Single edits to a minibinder against chloramphenicol acetyltransferase

The target was chloramphenicol acetyltransferase from Vibrio anguillarum.

Target sequence: MEFRLVDLKTWKRKEYFTHYFESVPCTYSMTVKLDITTIKTGKAKLYPALLYAVSTVVNRHEEFRMTVDDEGQIGIFSEMMPCYTIFQKDTEMFSNIWTEYIGDYTEFCKQYEKDMQQYGENKGMMAKPNPPVNTFPVSMIPWTTFEGFNLNLQKGYGYLLPIFTFGRYYEENGKYWIPLSIQVHHAVCDGFHTCRFINELQDVIQSLQNHGGDEE

Starting binder sequence: MTFEERLSVDHPDYKQFLKVLEEFMEKVEREGLEFDSFDDKFDDFVKFWEKNSNGVSFSEITLYQLFVRFSLF

The predicted pose of the binder on its target:
């Protein structure tokens, strides 16, 4: 993993970044429903498929991997991995676990299963210790579906990485849907970037049948 | 020393952050601490960090970004 500083002299977005980071600090969220029918009718498990798909699109686009350093400089992680919640029924608390991103879907899912087997019952905030800095948060709140989800973080204007929240999936008209909220900082993501992320995410989800599907 | 070097899992500065974060969260659970908001919880974490950092310095922005990654939920 590398963290590459942005060259402000050549960065086309410098004016827009300064505007939304310094002058008019702004975060926003977009809640959409994703068609997960391909996952639900196949043999794939839902959570690792979603984690892979989100991580794949995060790793395609630099605007989802930006961070401010200790000196106020903007940099980009070369690659990121999900740090995701798991629910501990006996304490009714979330624990965080992280899984290395692997571009091959099948290998990512194997690593997810290994991490869940080794760490999935560990209690405390970090079920898997020593999270790398190049992580982004993913949460699953599977107890209800939602049509809108927003995090109101008063100090969140210093946080440039995306936040992903999935809700309870549901069946409607022969398809399976899951709500996703993506929250981003306007300094690095305009509506175009967020919509492109969502559209590519849907495409990745649809393609997973080809990697783990039955060939009958 | 570069930002990415200080935040590698093997670097003592990052190890100190992770240790202090874990100790803070254990304190929160053990004492049943409740907060009005995530940002209030972060402000208490910063106070805890100042007492327990062992001379390691991170900006408040860096502390916040790390705190969001590991303790938002």

None of these binders was made or assayed; all structures and binding effects were predicted.

Candidate 1 changed binder lysine 51 to glutamate, and predicted affinity was essentially preserved. Neither side chain at this third-helix position engaged the target consistently, which probably explains why reversing the charge mattered little. The edit was not kept.

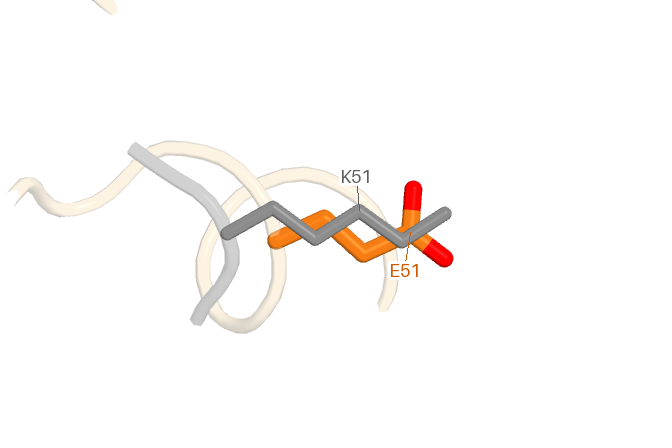
Lysine 51 to glutamate, with the old side chain gray and the new one orange; target residues, otherwise blue, are too distant to appear. Dashes in these pictures mark polar contacts in a single prediction; the description keeps to bonds found in a majority of the models.

In candidate 2, the isoleucine 61 to tyrosine variant, modelled recognition of the target was about the same. Isoleucine, in the binder's fourth helix, rested against target Val68. Tyrosine retained that contact and reached target Gly158, hydrogen bonding to its backbone, while binder Arg69 lost its bond to the backbone of target Thr135. Gains and losses may have cancelled, and the starting design stood.

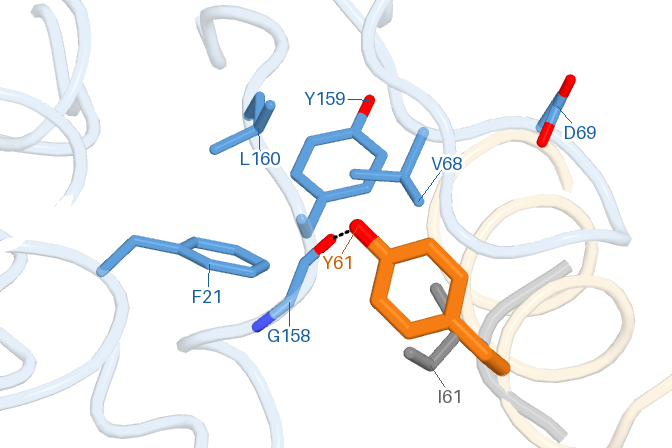
Isoleucine 61 to tyrosine, with target Val68, Gly158 and their neighbours.

Candidate 3, phenylalanine 3 to tryptophan, was predicted to gain slightly in affinity. In the first helix, phenylalanine lay against target Phe3, Thr67, Asp69 and Asp70. The larger indole covered the same patch and extended to target Phe77, plausibly burying more nonpolar surface. This became the best design so far.

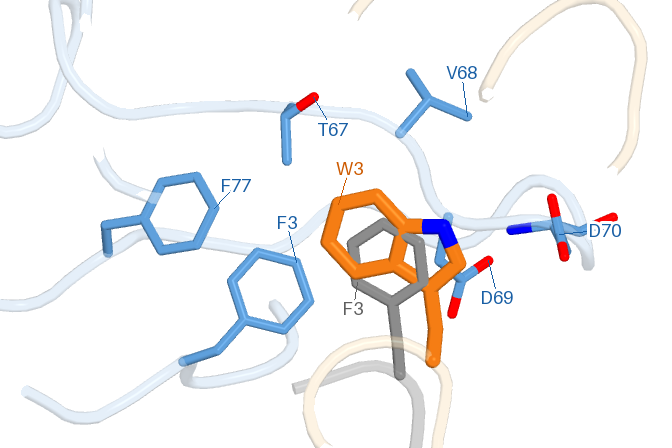
Phenylalanine 3 to tryptophan, with target Phe3, Thr67, Asp69, Asp70 and Phe77.

Candidate 4 assessed serine 71 to tyrosine; the binder outperformed the best design so far in predicted binding. The small serine in the fourth helix only grazed target Met125, whereas tyrosine settled against it. Aromatic rings pair well with methionine's polarizable side chain, a likely source of the gain. The edit was carried forward with Trp3.

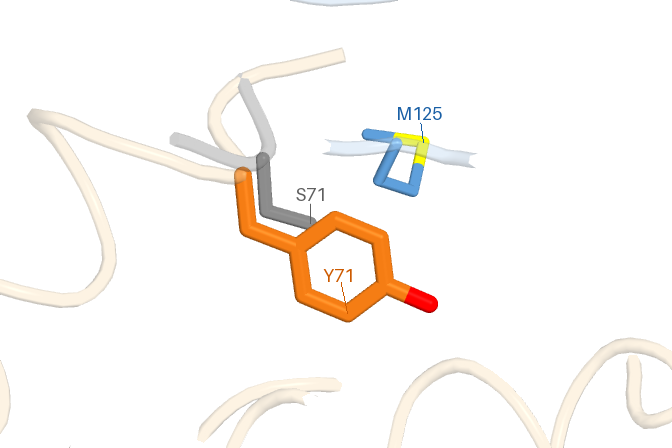
Serine 71 to tyrosine, beside target Met125.

Where isoleucine 61 was changed to leucine, in candidate 5, predicted affinity fell. Leucine kept the contact with target Val68 and added target Gly158, while binder Arg69 lost its bond to the backbone of target Thr135. Tyrosine had done the same without penalty, so these changes did not explain the decline. Isoleucine was retained.

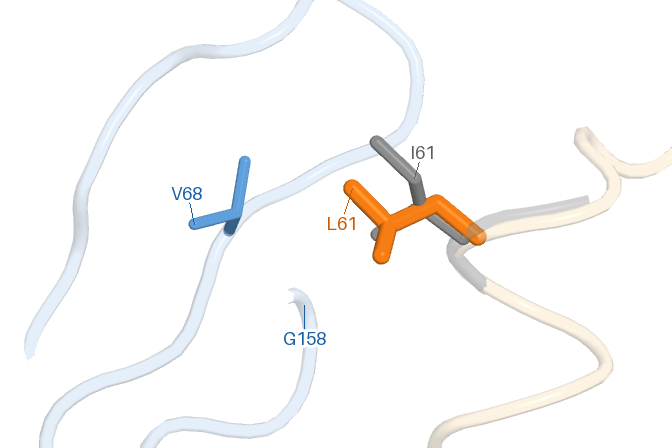
Isoleucine 61 to leucine, with target Val68 and Gly158.

In candidate 6, the glutamate 4 to tyrosine variant, computed recognition was intact but no better. Glutamate in the first helix touched target Phe3, and tyrosine also spread over target Met1, Phe77 and Val133. A wider footprint alone was evidently insufficient here, and the edit was set aside.

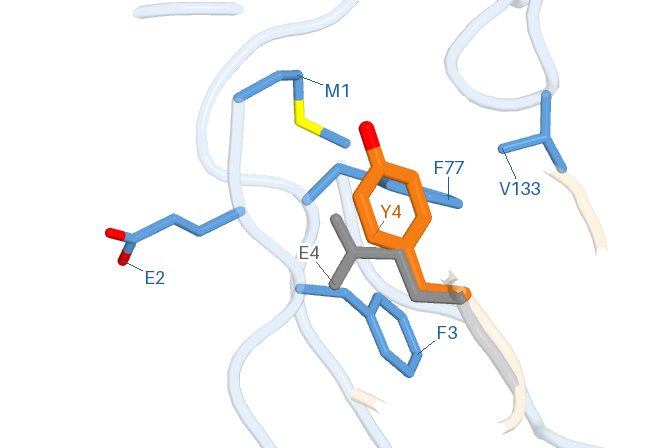
Glutamate 4 to tyrosine, with target Met1, Glu2, Phe3, Phe77 and Val133.

Candidate 7, lysine 15 to glutamine, was predicted to gain affinity for the target. Lysine in the second helix had no lasting partner across the interface, but glutamine hydrogen bonded to target Asn130. Amides can both donate and accept hydrogen bonds, which probably suited this polar site. Gln15 joined Trp3 and Tyr71 in the best design so far.

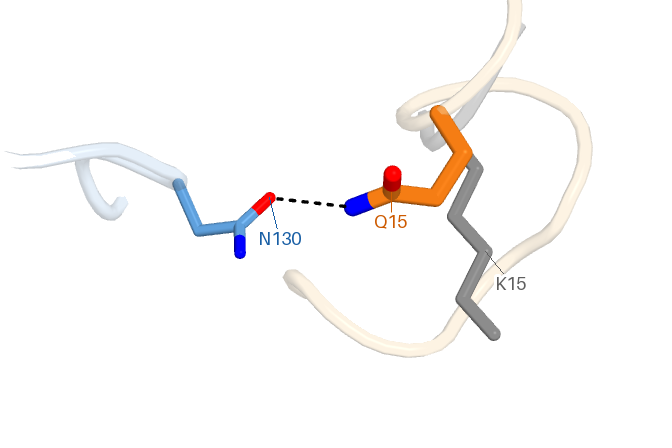
Lysine 15 to glutamine, beside target Asn130.

Candidate 8 assessed glutamate 22 to lysine; the binder was predicted to perform like the best design so far. Glutamate in the second helix made no persistent contact, and lysine merely brushed target Met126, suggesting a peripheral position indifferent to the sign of its charge. The edit was not adopted.

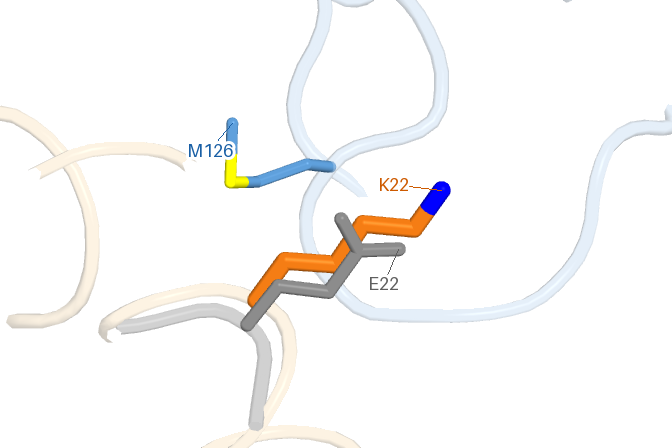
Glutamate 22 to lysine, near target Met126.

Where histidine 11 was changed to serine, in candidate 9, expected affinity held roughly level. Neither residue, in the loop after the first helix, maintained contact with the target, so the imidazole ring appeared dispensable. With nothing gained, histidine stayed.

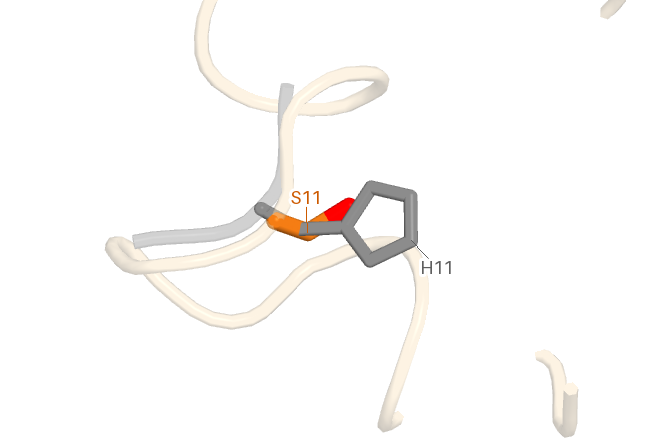
Histidine 11 to serine, with no target residue near enough to show.

In candidate 10, isoleucine 61 to leucine was made with Gln15 present, and predicted recognition was poorer. Isoleucine only skimmed target Val68 and Gly158 in this background, while leucine sat more fully against both. The contacts again offered no clear cause, and bulk alone seemed unlikely because tyrosine had been tolerated. The edit was discarded.

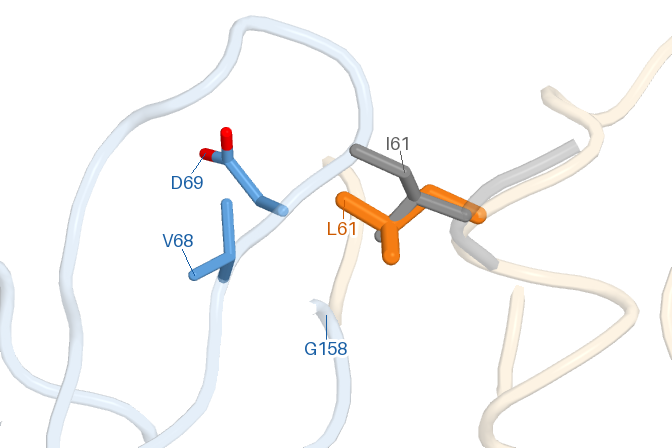
Isoleucine 61 to leucine, with target Val68, Asp69 and Gly158.

Candidate 11, tyrosine 64 to tryptophan, was predicted to lose a great deal of affinity. Tyrosine in the fourth helix lay along target Lys155 and Gly156. Tryptophan kept both, reached target Leu153 and hydrogen bonded to the Lys155 backbone. However, binder Glu60 lost its salt bridge to that lysine, binder Arg69 rearranged its hydrogen bonds, and binder Phe73 left target Thr85. The larger ring may have shifted the helix on the target. Tyrosine was retained.

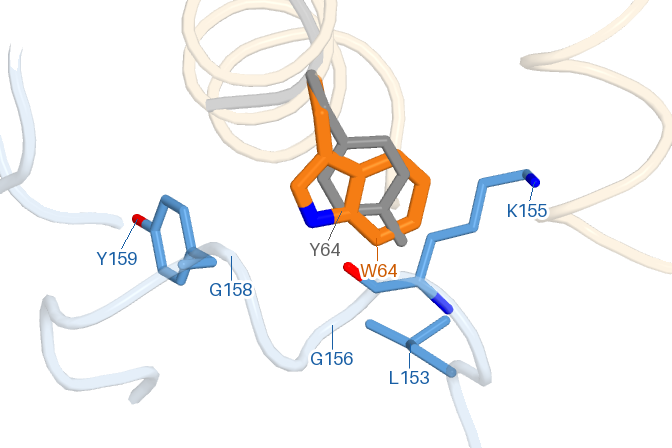
Tyrosine 64 to tryptophan, with target Leu153, Lys155, Gly156, Gly158 and Tyr159.

Candidate 12 assessed threonine 62 to histidine; the binder fell far short of the best design so far in modelled binding. Both residues hydrogen bonded to target Asp70 from the fourth helix. With histidine, however, the backbone of binder Ser59 lost its bond to that aspartate, and binder Trp3 lost contact with target Thr67 and Phe77. The ring probably crowded a site that suited compact threonine, and the edit was rejected.

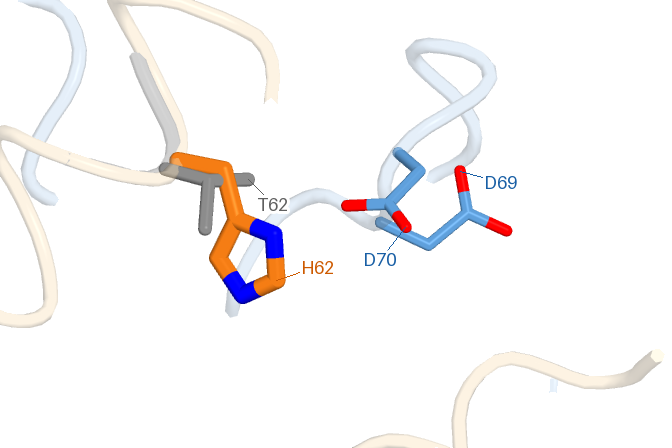
Threonine 62 to histidine, with target Asp69 and Asp70.

Where glutamine 65 was changed to asparagine, in candidate 13, predicted affinity was largely preserved. Both amides, in the fourth helix, bonded to target Thr67 and touched target Tyr159, but the shorter one exchanged a hydrogen bond to the target backbone at Val68 for one at Gly158. That exchange may have been roughly even. Glutamine remained.

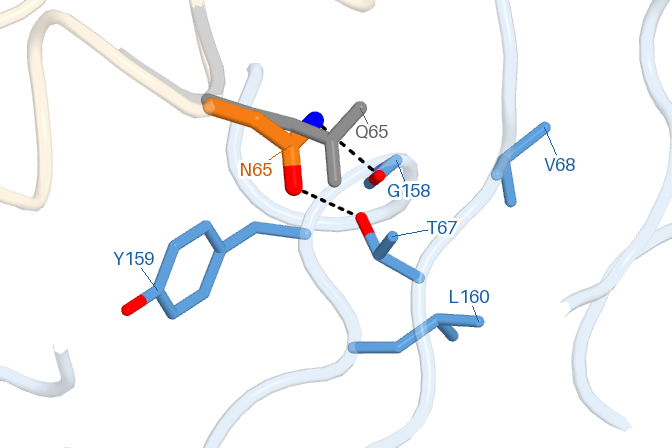
Glutamine 65 to asparagine, with target Thr67, Val68, Gly158, Tyr159 and Leu160.

In candidate 14, the serine 59 to asparagine variant, computed recognition was little changed. From the loop before the fourth helix, both residues bonded through their backbone to target Asp70, although the asparagine side chain now engaged the aspartate's backbone. The salt bridge from binder Glu60 to target Lys155 disappeared, as it had in candidate 13, suggesting that its loss alone did not account for candidate 11. Serine was kept.

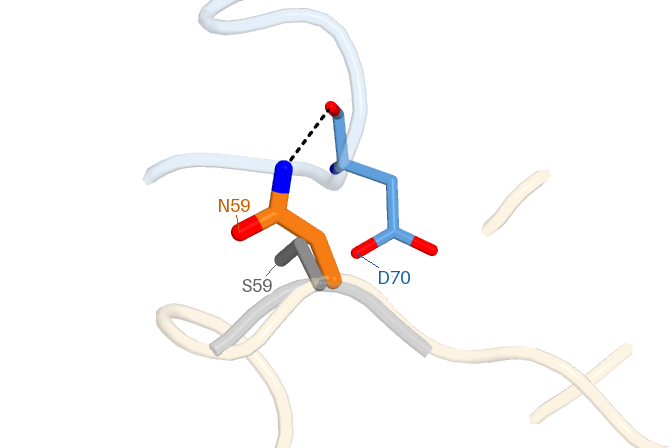
Serine 59 to asparagine, beside target Asp70.

Candidate 15, valine 68 to tyrosine, was expected to lose affinity sharply. Valine in the binder's fourth helix met target Tyr159, and tyrosine also reached target Leu153 and Ile163. Meanwhile, hydrogen bonds were lost between binder Arg69 and the target Thr135 backbone, and between the binder Phe70 backbone and target Asn96. The bulky ring may have wedged the end of the helix out of position. The edit was dropped.

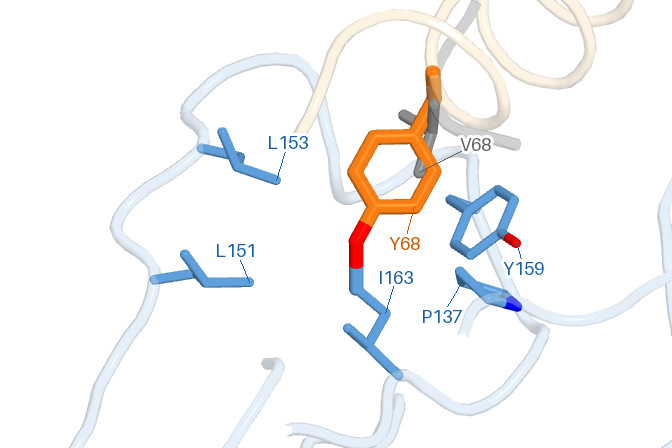
Valine 68 to tyrosine, with target Pro137, Leu151, Leu153, Tyr159 and Ile163.

The best design overall was candidate 7, combining phenylalanine 3 to tryptophan, lysine 15 to glutamine and serine 71 to tyrosine. Its predicted binding was far better than that of the starting design, and its interface was modelled with moderate confidence.

Final binder sequence: MTWEERLSVDHPDYQQFLKVLEEFMEKVEREGLEFDSFDDKFDDFVKFWEKNSNGVSFSEITLYQLFVRFYLF

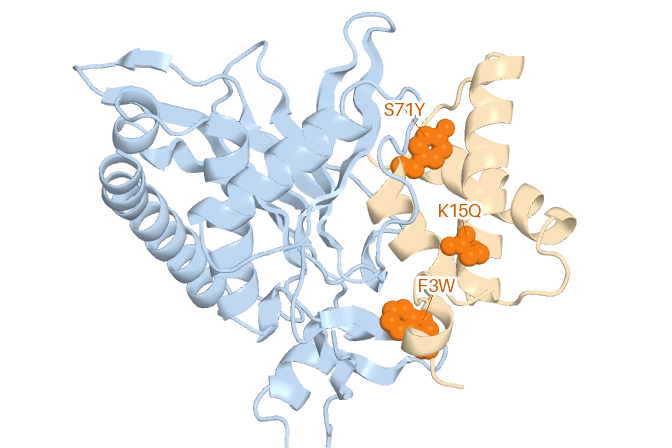
The final complex, with the target pale blue, the binder pale orange and the side chains that differ from the start as orange spheres.

Taken together, the predictions favored a closely fitted fourth helix on the binder, with compact, polar Thr62 at target Asp70, Tyr64 along target Lys155 and Gly156, and small, nonpolar Val68 against target Tyr159. Binding was predicted to improve with an aromatic ring at binder position 71 against target Met125, an amide at position 15 facing target Asn130 and, slightly, a larger aromatic at position 3 reaching target Phe77. The modelled interface also included salt bridges from binder Arg6 to target Asp70 and binder Asp43 to target Lys155, hydrogen bonds from binder Arg69, and nonpolar contacts from binder Phe70, Leu72 and Phe73, although none of these positions was varied.

The predictions disfavored leucine at binder position 61 and, much more strongly, the larger rings tried at 62, 64 and 68, while the edits at 4, 11, 22, 51, 59 and 65 made little difference. They favored giving weakly engaged side chains a chemically matched partner while avoiding extra bulk where the fourth helix already sat close to the target.